# Side-chain changes in a minibinder against a DUF1462 family protein

The target is a DUF1462 family protein from Terrilactibacillus.

Target sequence: MELTVYGSEARCSSCVQAPSSRETMEWLEAAIRRKFMNANHSIRYVDIYSPISEQDMKYTEKIINDELFFPLIVANDTIIGEGMPNLKKIFQYIEKETDLFVSE

Starting binder: NELRKQLEFFQAFFLYYYQAVKNGSLSKKAIEIAIKFLQEQKQYYKSQEEKNDNDEIDEIVDFLDFFLFFLKKQ

Co-folded model of the target and the binder:
Amino acid sequence: MELTVYGSEARCSSCVQAPSSRETMEWLEAAIRRKFMNANHSIRYVDIYSPISEQDMKYTEKIINDELFFPLIVANDTIIGEGMPNLKKIFQYIEKETDLFVSE
Amino acid sequence: NELRKQLEFFQAFFLYYYQAVKNGSLSKKAIEIAIKFLQEQKQYYKSQEEKNDNDEIDEIVDFLDFFLFFLKKQ
């Protein structure tokens, strides 16, 4: 399963207390590795001003237009986190996707 | 309300450390002391999370986990 973190290297003045998007991605990757030690989930980072694909542009344009907030975490074309992610909810999403793939 | 104030305290604490890291003014000893304190705080709130399924407690645990991750990289 691949997770995408959309973010920016620039820290806006209104986000003074927020960590950078890359710091959030690194933390999330470490948290997922601690929870799911025998599974490698891939995480990629996309700068909102340098989208790679049209699928990425769908999300980055919404962030630039203030419809969504970075850092934005997406898996399987589903927003699973926005801003400071909720680990319990992200872990529940990953568990459900893994259970469907493995057990069924 | 009380849990919200506790989260705001940790957020203010993080902002201080974040700025100190960016300014290069944070000593390794100060980082080690903060890590020990935050580990104890995280353990406390994590035990409270097990007693009560409360989203505000989850927010505090996640924030403390992030704060520790940030400090341990310094």

Every structure here, and every verdict on whether a change helps binding, is computed rather than measured.

## Round 1: K22I and F69M

The K22I/F69M variant is predicted to be a far worse binder than the starting design, our initial reference. Binder K22, in helix 1, has no steady target contact, while F69, in helix 3, lies against target E26, W27 and A30. The variant cannot be placed reliably, so its contacts are unknown. A flexible methionine may be a poor substitute for a flat ring beside tryptophan, but K22I could also contribute. Neither change is kept.

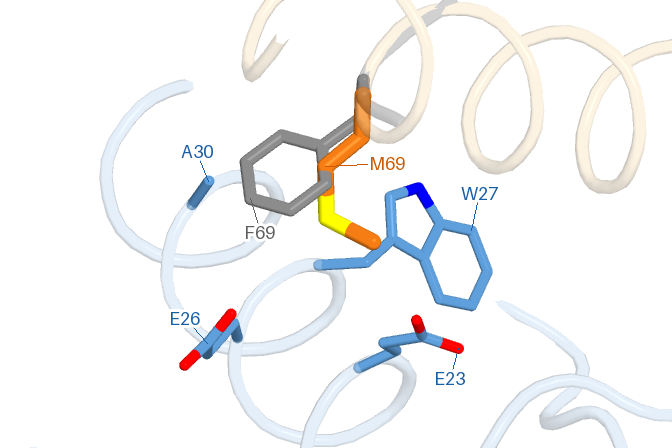
F69M laid onto the reference pose, with the old side chain gray, the new one orange, and target E23, E26, W27 and A30 blue. Dashes in these pictures mark polar contacts in a single prediction; the discussion ignores those that don't recur across predictions.

## Round 2: D53W and F69I

With D53W and F69I, the binder is expected to grip the target far less well, and no trustworthy pose emerges. Tryptophan cannot make the salt bridge that joins binder loop residue D53 to target K88. Isoleucine keeps position 69 hydrophobic but lacks the broad face that lay on the target helix. Either loss could matter, and the reference stands.

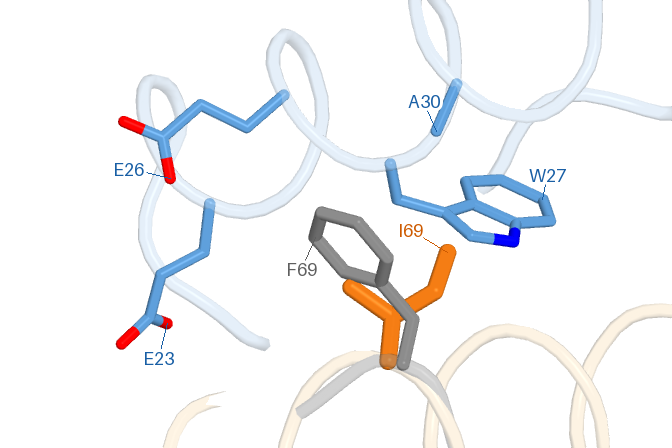
F69I superimposed on the reference pose, near target E23, E26, W27 and A30.

## Round 3: F66I

Introducing F66I sharply lowers the binder's predicted affinity. Binder F66 reaches across target P19, E23, W27 and M84, touching a helix and two loops at once. The isoleucine variant has no dependable pose. Since this is a lone change, the loss belongs to position 66, where hydrophobicity apparently isn't enough without the ring's reach and shape. F66 stays.

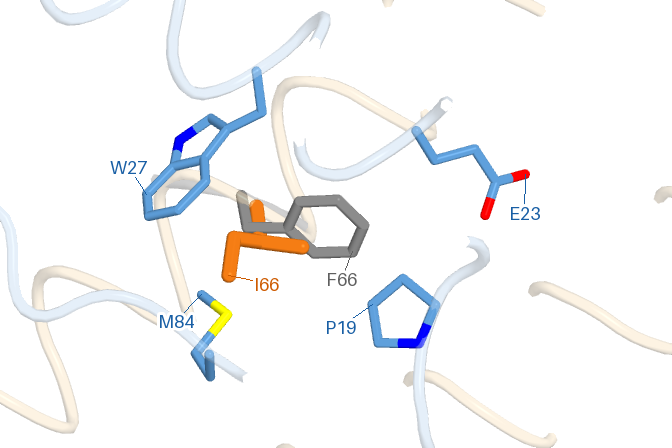
F66I laid onto the reference pose among target P19, E23, W27 and M84.

## Round 4: D62N

D62N comes out as affinity-enhancing in the prediction. Binder D62 touches target W27 and L87 and hydrogen-bonds to the L87 backbone. N62 sits against W27 and N86, keeps that bond and adds one to the backbone of target P85. An amide can donate as well as accept hydrogen bonds, which probably suits this loop better than a carboxylate that only accepts.

Elsewhere, binder Y18 gains contact with target A18 and a hydrogen bond to E23, while binder D58 loses its salt bridge to target K88 and F66 comes off target E23. This variant becomes the reference.

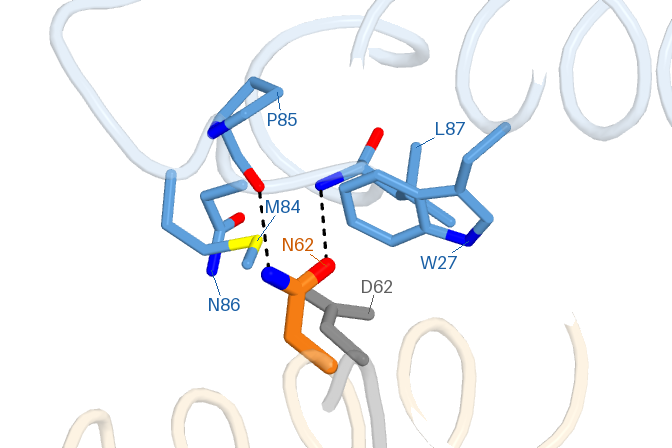
D62N beside target W27, M84, P85, N86 and L87.

## Round 5: Y18R

For Y18R, the computed call is weakened binding relative to the reference. Binder Y18, in helix 1, rests on target A18, P19 and E23 and hydrogen-bonds to E23. Arginine forms a salt bridge with E23 and a hydrogen bond to the target V16 backbone, but sits near the like charge of target R11. Binder K22 also loses the salt bridge it has with E23 in the reference. Repulsion and lost contacts may outweigh the gains in this setting, and the change is dropped.

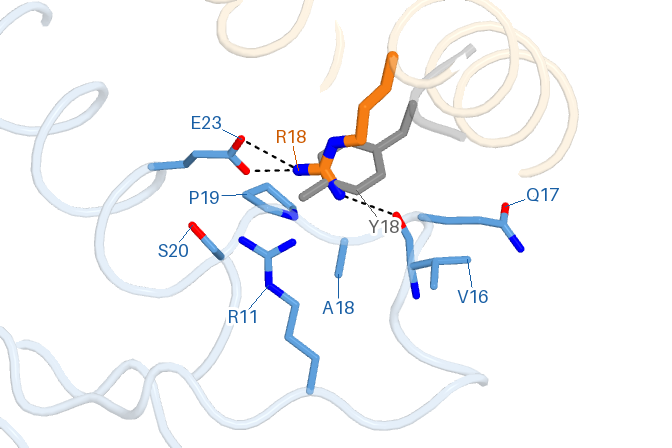
Y18R with target R11, the V16 to S20 stretch and E23.

## Round 6: F14E and L15Y

All told, the F14E/L15Y variant is modelled to bind more weakly. Binder position 14 trades packing against target P19 for a salt bridge to R11, while Y15 touches target V16 as leucine did. Binder D58 regains its bridge to target K88, but Y18 loses its hold on target A18 and E23. The new charge pairs seem not to repay the disturbance along helix 1, though the two changes can't be separated. Both are discarded.

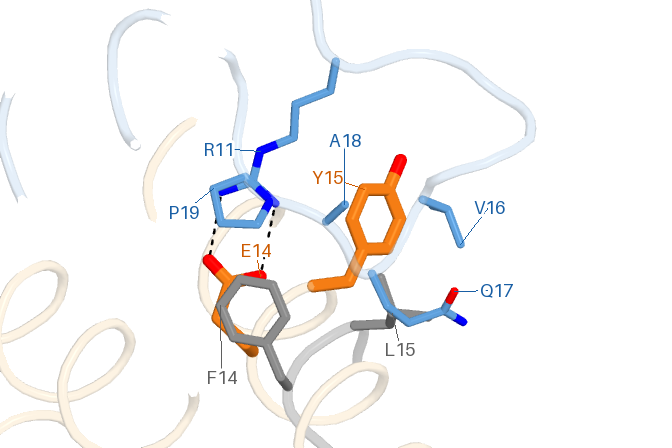
L15Y and F14E near target R11, V16, Q17, A18 and P19.

## Round 7: F69M and K73E

Against this target, F69M with K73E makes a much poorer predicted binder than the reference, with no reliable pose. Binder K73 normally pairs with target E26, so glutamate there would put acid against acid, just as the neighbouring F69 ring is removed. Neither is carried forward. Each F69 replacement so far fares badly, but always alongside another change.

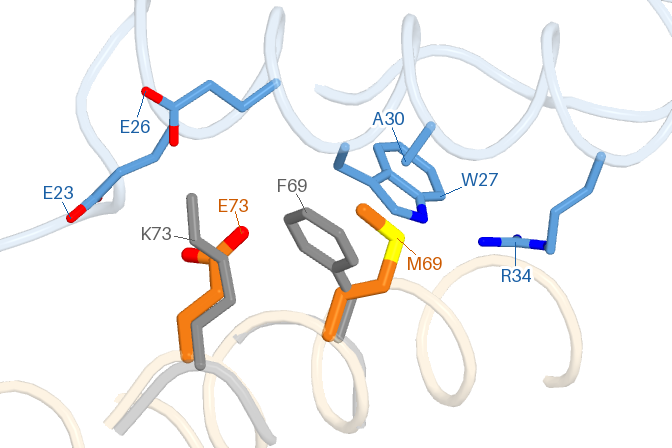
F69M and K73E overlaid on the reference pose, with target E23, E26, W27, A30 and R34.

## Round 8: F13M

With F13M, the modelled grip on the target is worse. Neither residue at binder position 13 makes steady target contact, so direct contacts don't explain it. Binder F14 does leave target P19, and Y18 loses its contact with target A18 and its hydrogen bond to E23, hinting at an indirect effect on how helix 1 sits. F13 is retained.

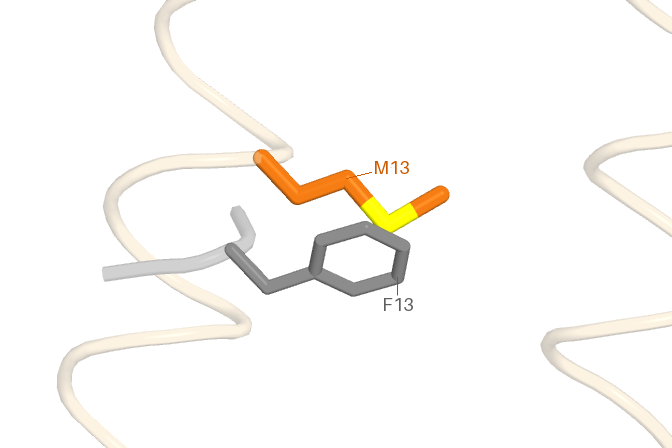
F13M, with no target residue near enough to draw.

## Round 9: L15F and D53G

Introducing L15F and D53G lowers the expected affinity. The larger binder F15 touches target Q17 as well as V16, but G53 gives up the salt bridge to target K88. Binder Y18 and F63 also lose their packing against target A18 and M84, respectively. The missing charge or a floppier glycine loop could be responsible, as could the extra bulk at 15. The reference is unchanged.

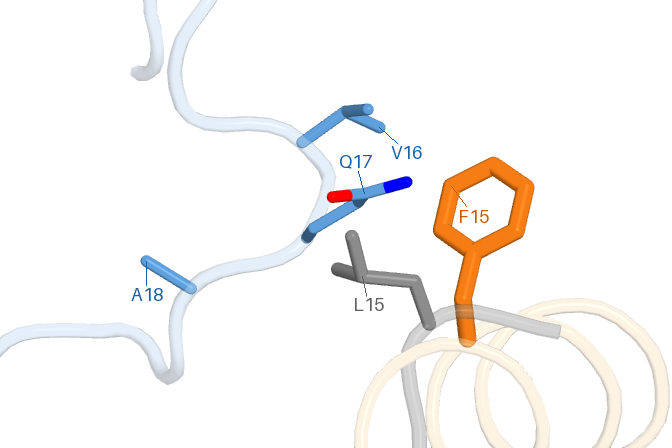
L15F next to target V16, Q17 and A18.

## Round 10: Y18L and K73Q

The prediction marks Y18L with K73Q as strongly affinity-reducing. Binder L18 only grazes target R11 and E23, with no hydroxyl to replace tyrosine's hydrogen bond. Neutral Q73 loses the salt bridge to target E26. Binder K22 also parts from target E23 and ends up near the positive R11. Loosening the polar links to both target glutamates is a plausible cause, and the pair is rejected.

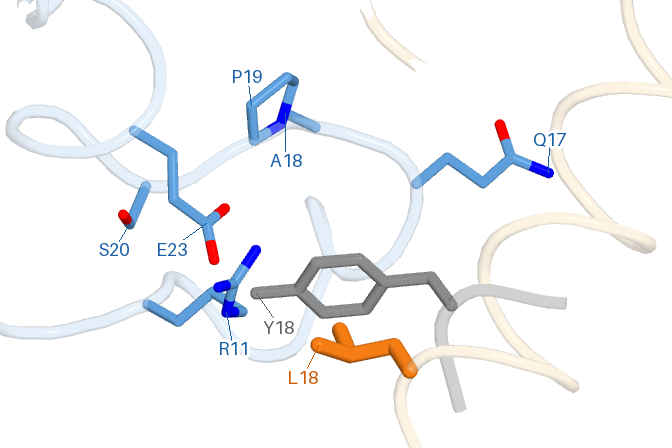
Y18L with target R11, Q17, A18, P19, S20 and E23.

## Round 11: D58E and F63V

For D58E with F63V, the computed call is essentially unchanged binding. In helix 3, binder D58 hydrogen-bonds to target N86 and touches K88, whereas the longer E58 exchanges that hydrogen bond for a salt bridge with K88. Binder V63 still reaches target M84, as phenylalanine did. Both changes may be tolerated, or their effects may cancel. The reference stays as it is.

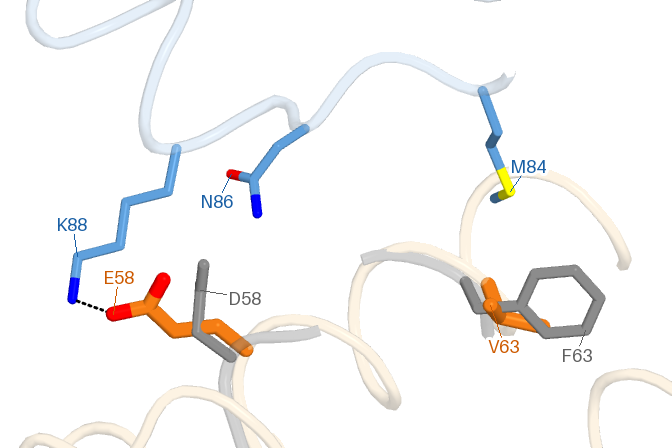
D58E and F63V beside target M84, N86 and K88.

## Round 12: D58V and N62F

Overall, the D58V/N62F variant is predicted to bind far more weakly, and its placement is uncertain. In the reference, binder D58 hydrogen-bonds to target N86, and N62 to the backbone of target P85 and L87. Neither hydrophobic side chain can do that, and phenylalanine may also crowd the loop. Both changes are set aside.

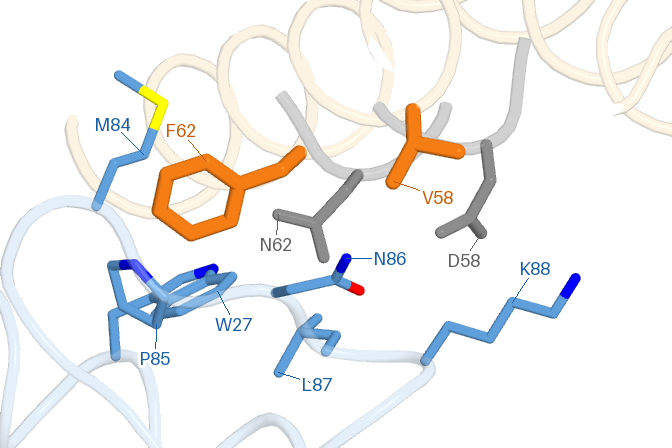
N62F and D58V laid onto the reference pose, with target W27 and M84 through K88.

## Round 13: K22R and D58E

The K22R/D58E variant is computed to be a far worse binder than the reference. Despite keeping its charge, binder R22 loses lysine's salt bridge to target E23. Binder E58 again swaps the hydrogen bond with target N86 for a bridge to K88, but now binder D53 loses its own K88 bridge and N62 comes off N86. D58E was part of a neutral pair in round 11, which casts suspicion on K22R without isolating it. Neither is kept.

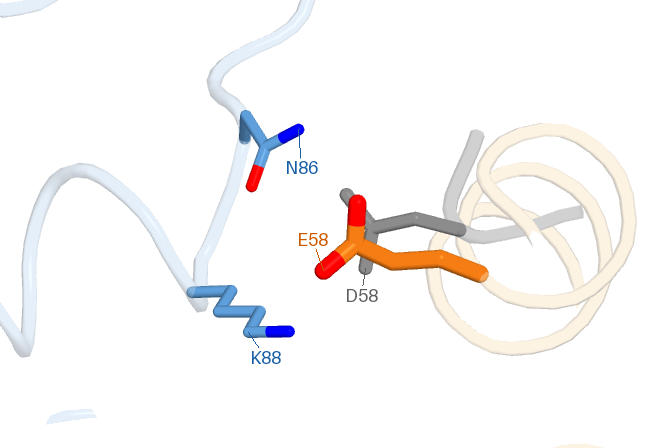
D58E near target N86 and K88.

## Round 14: Y18R and N62D

With Y18R and N62D, the binder's predicted grip is about the same. Binder R18 replaces tyrosine's contacts with a salt bridge to target E23 and hydrogen bonds to the V16 and A18 backbone. Binder D62 gives up the bond to target P85.

Each residue was the poorer option when compared alone, so their effects evidently don't add. Arginine shows no close approach to target R11 here, which may be part of the reason. The reference keeps Y18 and N62.

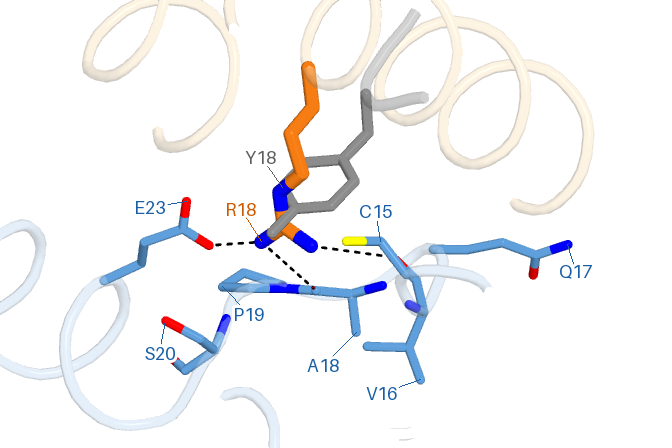
Y18R alongside target C15 through S20 and E23.

## Round 15: Q11K and D58N

Introducing Q11K and D58N raises the predicted affinity. The contacts don't show why: binder position 11 has no steady target partner before or after, and N58 hydrogen-bonds to target N86 and touches K88 just as aspartate did. Both changes make the binder's net charge more positive, which might suit a target rich in acidic residues. They go forward together in the new reference.

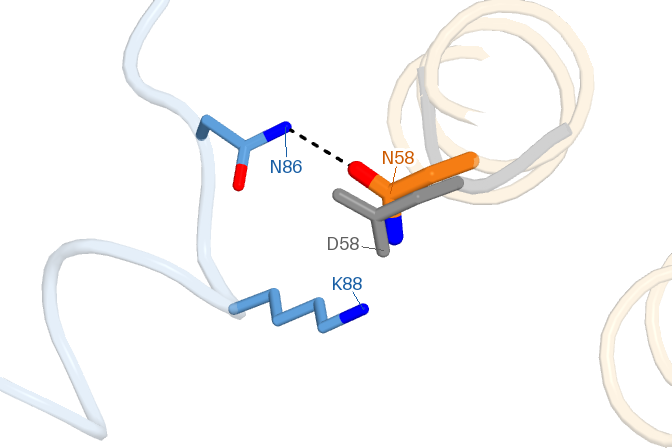
D58N with target N86 and K88.

## Round 16: Q6I and Y18R

Q6I with Y18R is computed to be affinity-enhancing. Binder position 6 makes no steady target contact as either residue. Y18 touched target A18 and hydrogen-bonded to E23; R18 bonds to the A18 backbone and forms a salt bridge with E23, again without closely approaching target R11. Binder K11 and F14 gain contact with target Q17, and L15 with target V16, while F14 leaves target P19 and K22 loses its bridge to E23.

Y18R alone was unfavorable in round 5, so the gain may depend on Q6I, on the changes from round 15, or on both. This variant becomes the reference.

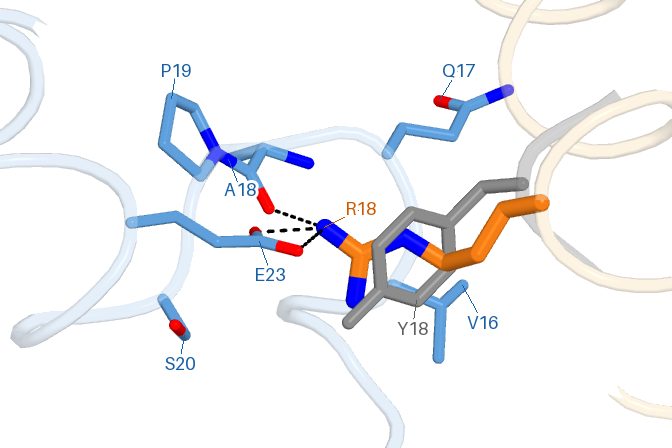
Y18R against target V16, Q17, A18, P19, S20 and E23.

## The resulting design

The best design overall comes from round 16. It carries Q6I, Q11K, Y18R, D58N and D62N, has a confidently modelled interface, and is predicted to bind far better than the start.

Final sequence: NELRKILEFFKAFFLYYRQAVKNGSLSKKAIEIAIKFLQEQKQYYKSQEEKNDNDEINEIVNFLDFFLFFLKKQ

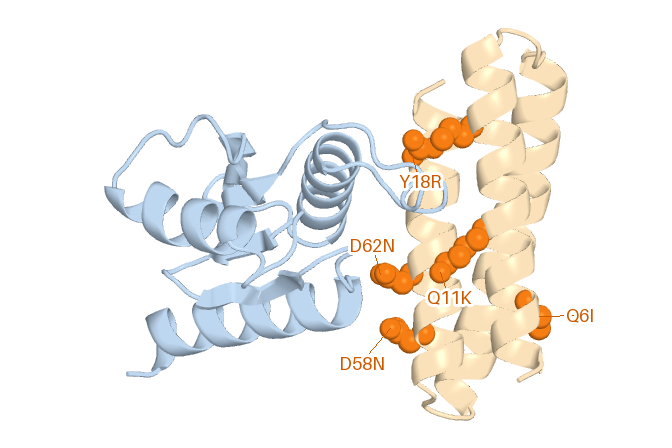
The whole final complex, with the target pale blue, the binder pale orange and side chains that differ from the start as orange spheres.

## What this target wants from a binder

The predictions favor an aromatic centre on binder helix 3, with F66 spanning target P19, E23, W27 and M84, and F69 covering target E26, W27 and A30. The evidence is direct for F66 and comes from paired changes for F69. Facing the target's P85 to K88 stretch, they favor compact amides: asparagine at binder 62 for backbone hydrogen bonds and, less certainly, at 58.

Around that centre, the favored design matches charges. Binder E49 and D53 pair with target K88, binder K73 with target E26, and binder D65 with target R34 while hydrogen-bonding to W27, although E49 and D65 are never varied. On helix 1, binder K11, F14 and L15 cover the target's V16 and Q17, and position 18 does best with a hydrogen-bond donor that reaches target E23, either tyrosine or arginine depending on the rest of the sequence.

The predictions argue against aliphatic replacements for the central rings, hydrophobic residues at 58 and 62 together, giving up the salt bridges at 53 and 73, and placing positive charge close to target R11. They also counsel care with binder F13, where methionine weakens modelled binding even though the position has no steady contact with the target.